Target, the bacterial cation tolerance protein CutA: MTDKIVVLVTASNARECARIARHLLDKRLIACANLIPQVRSLYHWKGKIADEKECLMLLKSSRELLPTLQTEIEKLHSYSVPEIIALPIIDGSPNYLNWIAECVGASKI

Starting nanobody, numbered sequentially along the chain: EVQLVESGGGLVQAGESLRLSCAASGSTSHILKTGWYRQPPGKQREGVAAIYDWGKILYAESVKGRFAISKANAKNTVYLQMNSLRPEDTAVYYCKVSKRGIYYWGQGTQVTVSS

The two are predicted to dock like this:
Amino acid sequence: MTDKIVVLVTASNARECARIARHLLDKRLIACANLIPQVRSLYHWKGKIADEKECLMLLKSSRELLPTLQTEIEKLHSYSVPEIIALPIIDGSPNYLNWIAECVGASKI
Amino acid sequence: EVQLVESGGGLVQAGESLRLSCAASGSTSHILKTGWYRQPPGKQREGVAAIYDWGKILYAESVKGRFAISKANAKNTVYLQMNSLRPEDTAVYYCKVSKRGIYYWGQGTQVTVSS
Repeated sequence: MTDKIVVLVTASNARECARIARHLLDKRLIACANLIPQVRSLYHWKGKIADEKECLMLLKSSRELLPTLQTEIEKLHSYSVPEIIALPIIDGSPNYLNWIAECVGASKI
Repeated sequence: EVQLVESGGGLVQAGESLRLSCAASGSTSHILKTGWYRQPPGKQREGVAAIYDWGKILYAESVKGRFAISKANAKNTVYLQMNSLRPEDTAVYYCKVSKRGIYYWGQGTQVTVSS
């Protein structure tokens, strides 16, 4: 089983997503970010169903980096409680999973 | 395809130094990481040191402060300076590169440290 994860993060717009993603890439905390610039988010807010356009990004990283990812995203995110959800990658092409491992600043030789 | 040639091994007394070299040839673009690994007699291969293309360096705890990894990009060569050698450093030392998730290994060089 791989220790690689996909982290889902929403932000108010694509510009914010790109800013956060660039920061995480610069710090070697993720191997890549896929940005979906427009999602429609429906959620409870102040007694009503809000219906908003947001950006969703898919971040590829490793499980051990999740606490650091959460801290760094929270520093930059415009929301006070941003959506940060990690999903395990159950399997994938070995070369791609190896590439993720090498891109992130892992503590393993 | 990358070919790796290790050199610089030998027999030395405890406390002495050796410098290992790993020369890479062939298609050497996009090498992300180069590492040194060792296999002590009767034991599994273990990581010693690694250097990433962006400059991050990692060491095994047992070699910190004694070994230093460096690279000469113009020569496609990575070095392992091994100081204050101990008998437990005796092993076959291997160079490994990571390129696009594919690993390439050298054939190894013997390091023997007598007490």

All structures and binding outcomes here are computer predictions, not measurements.

## Round 1

Today's binder mutations are proline in place of Lys56, glutamate in place of Leu58 and aspartate in place of Ser98. Predicted call: binding falls sharply.

In the starting design, Lys56 hydrogen-bonds to the backbone of the target's Gly105 and Ala106, Leu58 rests on its Ser107, Lys108 and Ile109, and Ser98 meets its Glu102. The variant cannot be placed reliably, but proline may distort CDR2 and aspartate may repel Glu102. The starting sequence remains the working design.

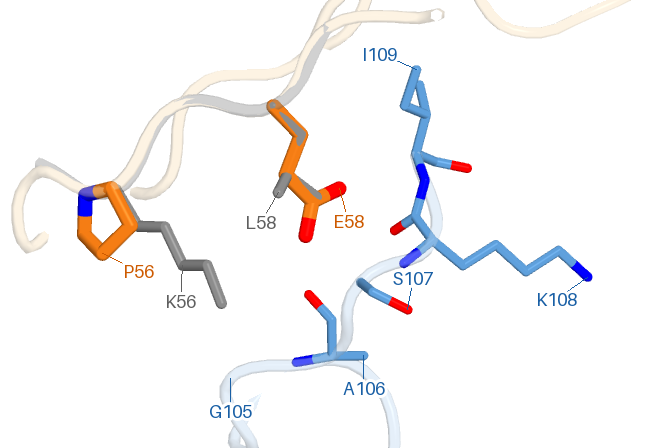
Glu58 and Pro56 by target residues Gly105 to Ile109, overlaid on the earlier pose, with old side chains gray, new ones orange and the target blue. Each close-up shows one of several predicted models, with close polar atoms joined by dashes; only those that persist from model to model count as bonds in the text.

## Round 2

Entry for leucine in place of Lys33, threonine in place of Tyr52 and aspartate in place of Tyr59. Predicted outcome: about the same affinity.

Leu33 still touches the target's Glu102 but loses lysine's salt bridge to it, so that charge pair seems dispensable. Thr52 leaves Glu102, and position 59 stays peripheral. The binder's Lys33, Tyr37 and Ala50 contacts with target Ile109 disappear, while its Trp54 picks up Gly105. The mutations are not kept.

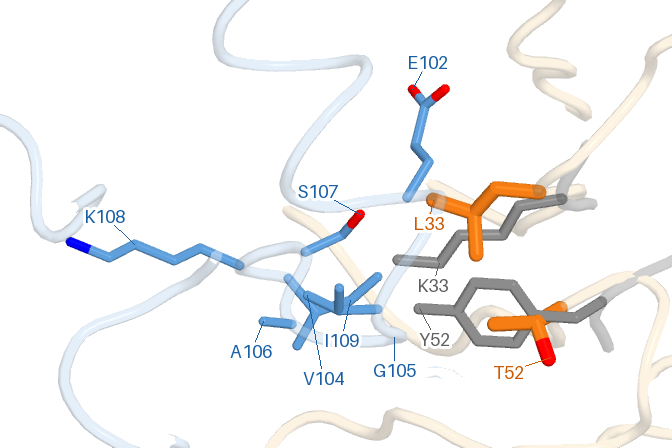
Leu33 and Thr52 with the target's Glu102 and Val104 to Ile109.

## Round 3

Were the binder to take on threonine in place of Leu58, glutamine in place of Ser98 and aspartate in place of Gly101, the predicted result would be a loss of binding.

Gly101 hydrogen-bonds through its backbone to the target's Asn98, and a side chain here could disturb that close approach. Threonine also offers less nonpolar surface than leucine. Without a dependable pose, both explanations are guesses. The working design stands.

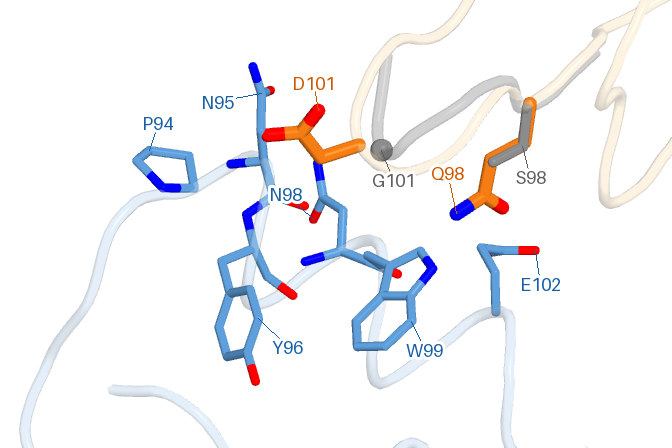
Asp101 and Gln98 near the target's Asn95, Asn98, Trp99 and Glu102, overlaid on the earlier pose.

## Round 4

Our model estimates that tyrosine in place of Arg100, leucine in place of Gly101 and phenylalanine in place of Tyr103 diminish binding.

These CDR3 positions face a target helix, where Arg100 grazes Asn95 and both Gly101 and Tyr103 meet Asn98. The variant's placement is uncertain, though bulky leucine could crowd the spot that glycine fills. Nothing carries forward.

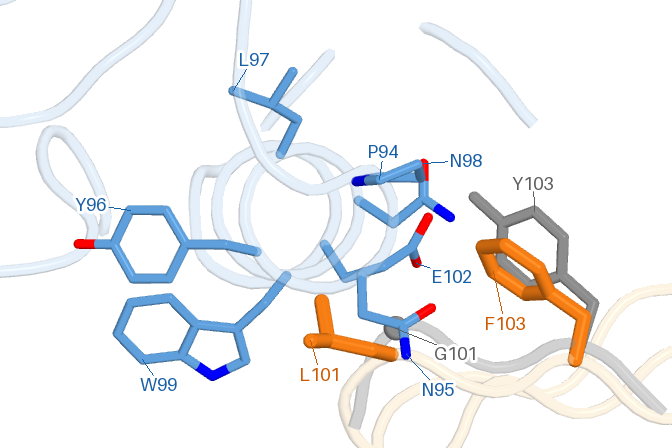
Leu101 and Phe103 near the target's Pro94 to Trp99 and Glu102, overlaid on the earlier pose.

## Round 5

This round looks at valine in place of Lys33, serine in place of Leu58 and asparagine in place of Ser98. Predicted call: weaker binding.

Lys33 and Leu58 both lie against the target's terminal Ile109, and shortening them together may leave it poorly covered. No trustworthy pose is available to check this. The working design is unchanged.

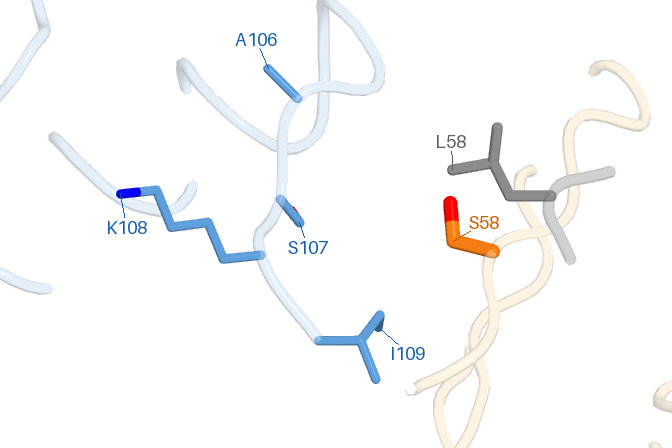
Ser58 beside the target's Ala106 to Ile109.

## Round 6

Entry for leucine in place of Ala50, proline in place of Lys56 and glutamine in place of Leu58. Predicted outcome: a large loss of affinity.

All three CDR2 positions line the target's C-terminal tail, with little Ala50 against Ile109. The new contacts are unresolved. As in round 1, proline at 56 comes with a polar residue at 58, so their effects cannot be separated. The variant is dropped.

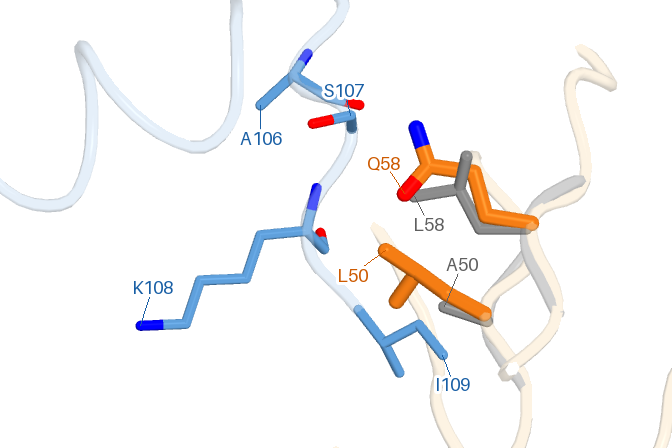
Gln58 and Leu50 by the target's Ala106 to Ile109, overlaid on the earlier pose.

## Round 7

With lysine in place of Leu32, asparagine in place of Lys33 and glutamate in place of Trp54, the binder would be expected to bind much more weakly.

The two CDR1 residues originally touch the target's Glu102, while Trp54 lies against its Arg28 and Cys103. Glutamate might in principle pair with Arg28, but it gives up a broad aromatic face. The model finds no convincing pose, and the working design stays.

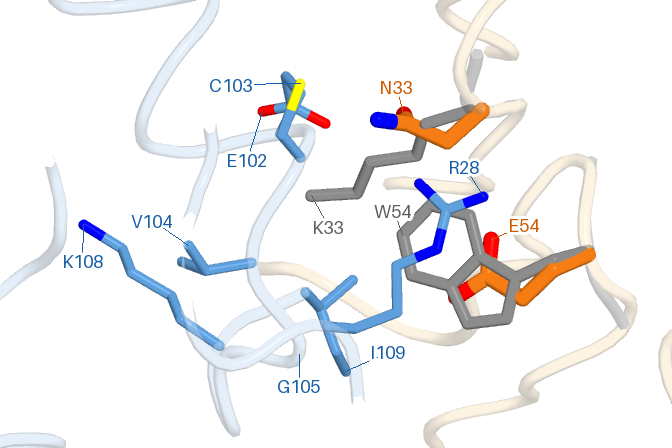
Glu54 and Asn33 near the target's Arg28, Glu102, Cys103 and Ile109, overlaid on the earlier pose.

## Round 8

The model estimates that glutamine in place of Leu32, valine in place of Lys56 and lysine in place of Ser98 reduce binding.

Ser98 adjoins the target's Glu102, so lysine looks complementary by charge, but it may be too long to fit. Valine also removes the side chain that reaches toward the target's Gly105 and Ala106. The pose is too uncertain to assign blame, and none is kept.

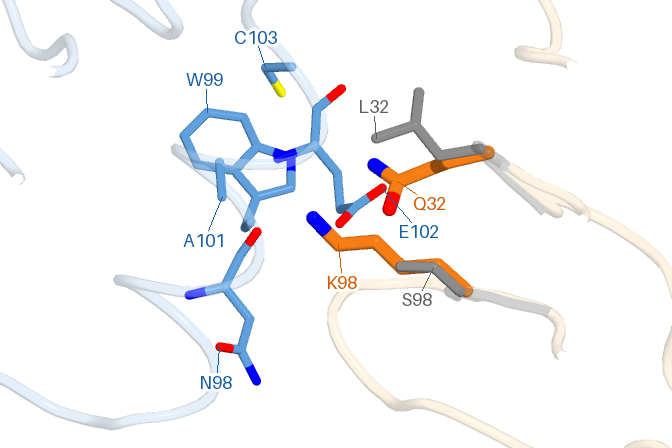
Gln32 and Lys98 by the target's Asn98, Trp99 and Ala101 to Cys103, overlaid on the earlier pose.

## Round 9

Under study today are asparagine in place of Lys33, methionine in place of Tyr52 and glutamate in place of Leu58. Predicted call: reduced binding.

Lys33 and Tyr52 both contact the target's Glu102, yet round 2 replaces them at little predicted cost. That casts some suspicion on putting a charge where Leu58 covers the target's tail, although no reliable pose supports it. The working design holds.

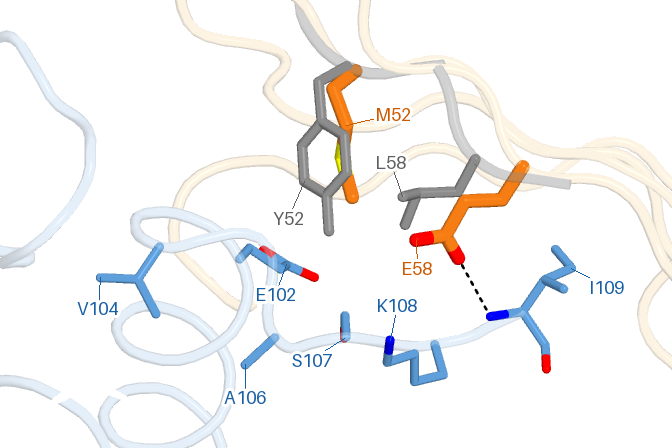
Glu58 and Met52 with the target's Glu102, Val104 and Ala106 to Ile109.

## Round 10

Entry for arginine in place of Trp54, histidine in place of Leu58 and phenylalanine in place of Tyr59. Predicted outcome: a steep drop in affinity.

Arginine puts a positive charge where tryptophan lies against the target's Arg28, which could be repulsive. Leu58's nonpolar side chain goes too, while Tyr59 has little contact to lose. The variant has no settled pose and is set aside.

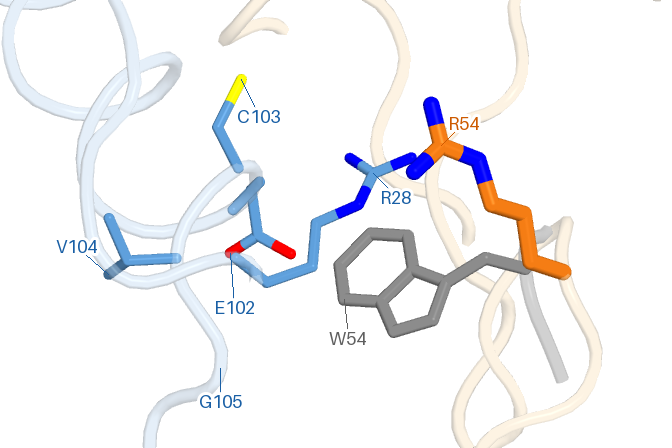
Arg54 near the target's Arg28 and Glu102 to Gly105, overlaid on the earlier pose.

## Round 11

Were the binder to carry phenylalanine in place of Tyr59, lysine in place of Ser98 and asparagine in place of Gly101, modelled binding would weaken.

The new contacts cannot be read with confidence. Two small CDR3 residues facing the target's Glu102 and Asn98 are again enlarged, so crowding against that helix is plausible. The mutations are discarded.

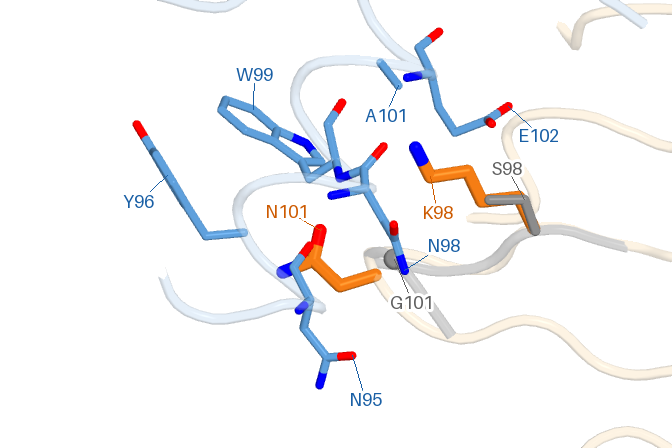
Asn101 and Lys98 near the target's Asn95, Asn98, Trp99 and Glu102, overlaid on the earlier pose.

## Round 12

Our model estimates that arginine in place of Lys33, phenylalanine in place of Leu58 and histidine in place of Tyr103 leave binding about the same.

Arg33 trades the salt bridge with the target's Glu102 for hydrogen bonds to the backbone of its Ser107 and Lys108. Phe58 touches only Lys108, and His103 turns from the target's Asn98 to bond with Glu102. Packing on target Ile109 is lost, perhaps offsetting the new bonds. The working design is retained.

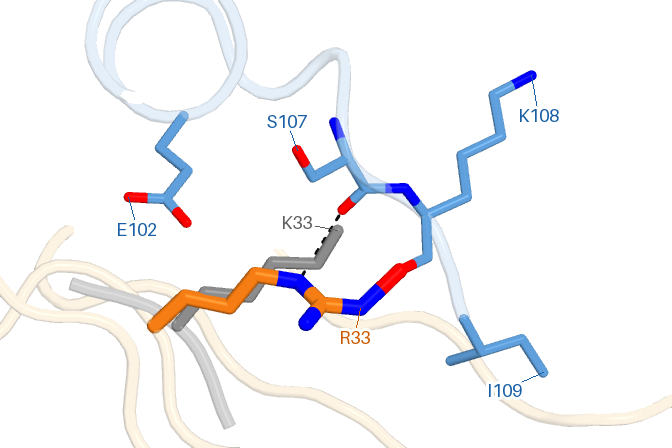
Arg33 with the target's Glu102 and Ser107 to Ile109.

## Round 13

This round looks at glycine in place of Ser98, alone. Predicted call: enhanced binding.

Serine presses against the target's Glu102, whereas glycine only brushes it. Removing the side chain may relieve crowding or let CDR3 settle better, consistent with the predicted losses whenever this position is enlarged. Gly98 enters the working design.

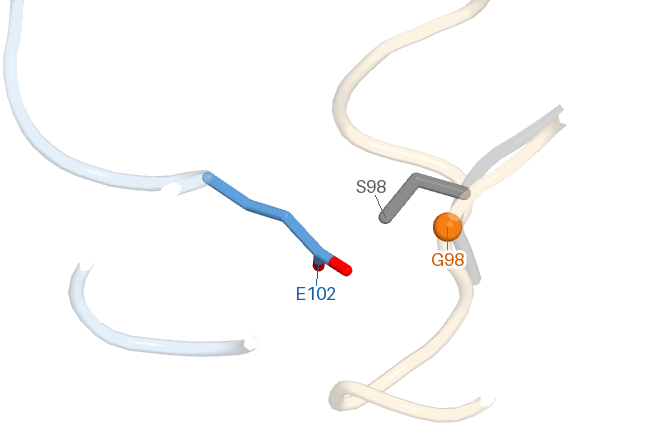
Gly98 beside the target's Glu102.

## Round 14

Entry for asparagine in place of Leu32, tyrosine in place of Lys56 and arginine in place of Tyr103. Predicted outcome: a gain of affinity.

In the working design, Lys56 packs against and hydrogen-bonds to the target's Gly105. Tyr56 extends both interactions to Ala106, plausibly because a flat ring suits exposed backbone. Asn32 keeps its contact with the target's Glu102, and Arg103 keeps tyrosine's packing and hydrogen bond with its Asn98. Binder Lys33 loses a bond to the Lys108 backbone, and Ala50 leaves Ile109. All three mutations carry forward, with the credit undivided.

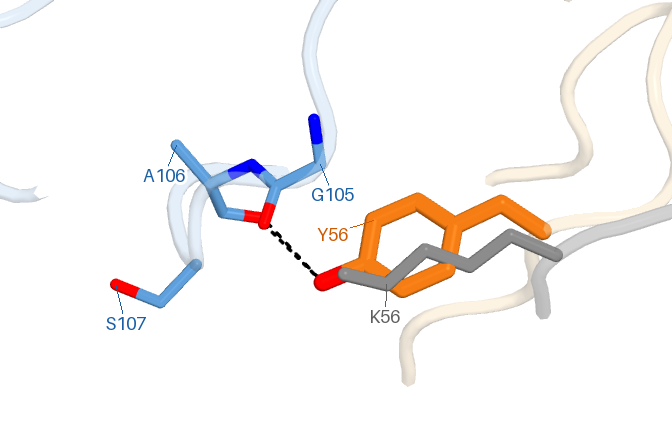
Tyr56 against the target's Gly105, Ala106 and Ser107.

## Round 15

Were the binder to take on only phenylalanine in place of Trp54, the predicted result would be a large loss of binding.

Tryptophan now spans the target's Arg28, Cys103 and Val104. The smaller ring misses Val104, and Ala50's return to target Ile109 does not compensate. Aromatic character alone seems insufficient, so the site probably needs the breadth of the indole. Trp54 stays.

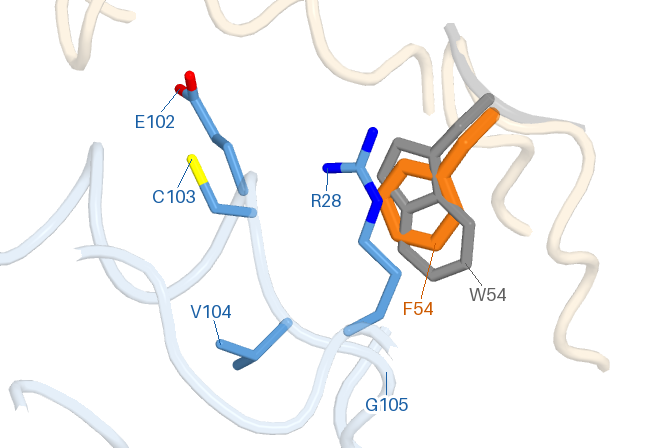
Phe54 with the target's Arg28 and Glu102 to Gly105.

## Round 16

The model estimates that leucine in place of Asn32, phenylalanine in place of Trp54 and lysine in place of Tyr56 greatly diminish binding.

Phe54 retains only the target's Arg28, and Lys56 no longer packs against its Ala106. Gains elsewhere, including Leu32 on target Cys103 and a salt bridge from binder Asp53 to Arg28, do not rescue the design. Given round 15, the missing tryptophan could be explanation enough. The working design stands.

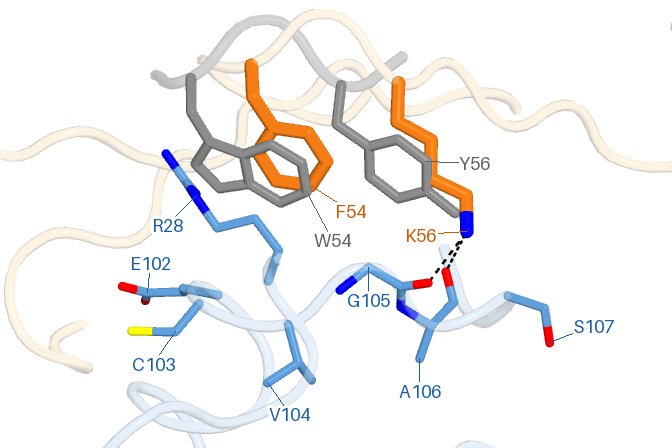
Phe54 and Lys56 with the target's Arg28 and Glu102 to Ser107.

## Round 17

Today's mutations are phenylalanine in place of Tyr52, lysine in place of Tyr56 and alanine in place of Gly101. Predicted call: much weaker binding.

Phenylalanine lacks the hydroxyl that likely makes Tyr52's bond to the target's Lys108 backbone. Even alanine's methyl could disturb Gly101, whose backbone now bonds to the target's Asn98 and Glu102, and Tyr56's ring is gone too. No credible pose distinguishes these causes, and nothing is kept.

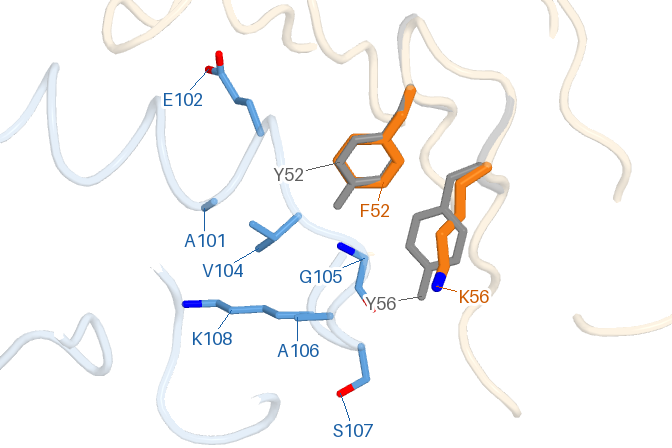
Phe52 and Lys56 near the target's Ala101, Glu102 and Val104 to Lys108, overlaid on the earlier pose.

## Round 18

Entry for histidine in place of Tyr52, glycine in place of Tyr59 and glutamate in place of Arg100. Predicted outcome: higher affinity.

His52 still rests on the target's Glu102 but hydrogen-bonds to that residue's backbone instead of Lys108's. Binder Lys33 regains its bond to the Lys108 backbone, so the shorter ring may allow both interactions. Positions 59 and 100 remain marginal, though their contribution is not isolated. All three are adopted.

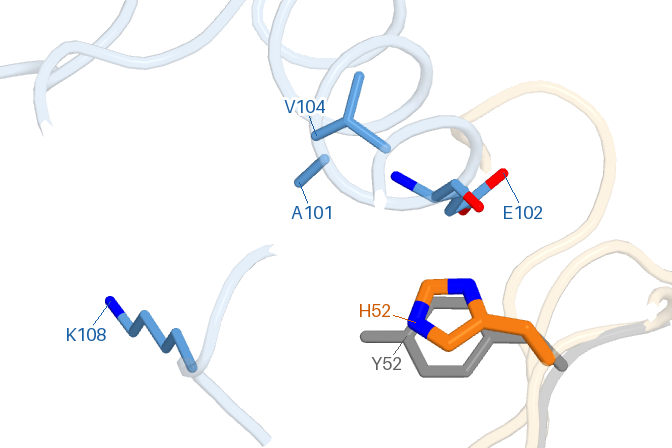
His52 with the target's Ala101, Glu102, Val104 and Lys108.

## Final design

The best design overall is: EVQLVESGGGLVQAGESLRLSCAASGSTSHINKTGWYRQPPGKQREGVAAIHDWGYILGAESVKGRFAISKANAKNTVYLQMNSLRPEDTAVYYCKVGKEGIRYWGQGTQVTVSS

It carries Asn32, His52, Tyr56, Gly59, Gly98, Glu100 and Arg103. Its interface is confidently modelled, and its predicted binding is far better than at the start.

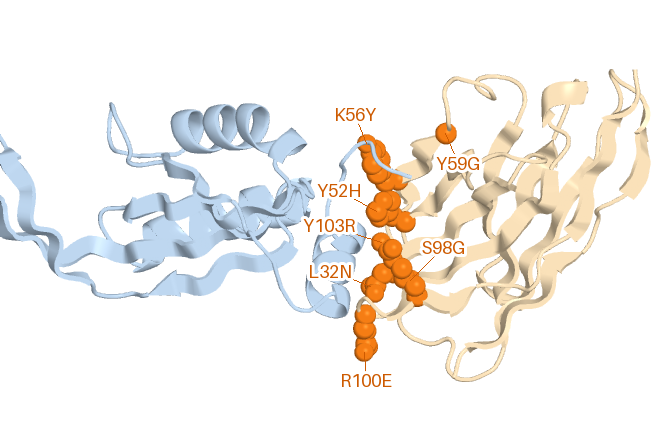
The final complex, with the target pale blue, the binder pale orange and side chains that differ from the start as orange spheres.

## What the target wants

The predictions favor a binder that covers CutA's helix from Asn98 to Cys103 and the tail beyond it. The clearest preferences, each tested alone, are tryptophan at binder position 54, spread over the target's Arg28 and Glu102 to Val104, and glycine at 98.

Evidence from combined mutations favors Gly101 and Arg103 hydrogen-bonding to the target's Asn98, with Asn32 and a hydrogen-bonding His52 against its Glu102. Along the tail, the binder's Tyr56 and Lys33 engage exposed backbone, while Tyr37, Ala50 and a hydrophobic residue at 58 cover the target's Ile109. A salt bridge to Glu102 appears optional.

The predictions argue against shrinking or charging position 54 and, less directly, against enlarging 98 or 101, placing proline at 56, or making 58 polar.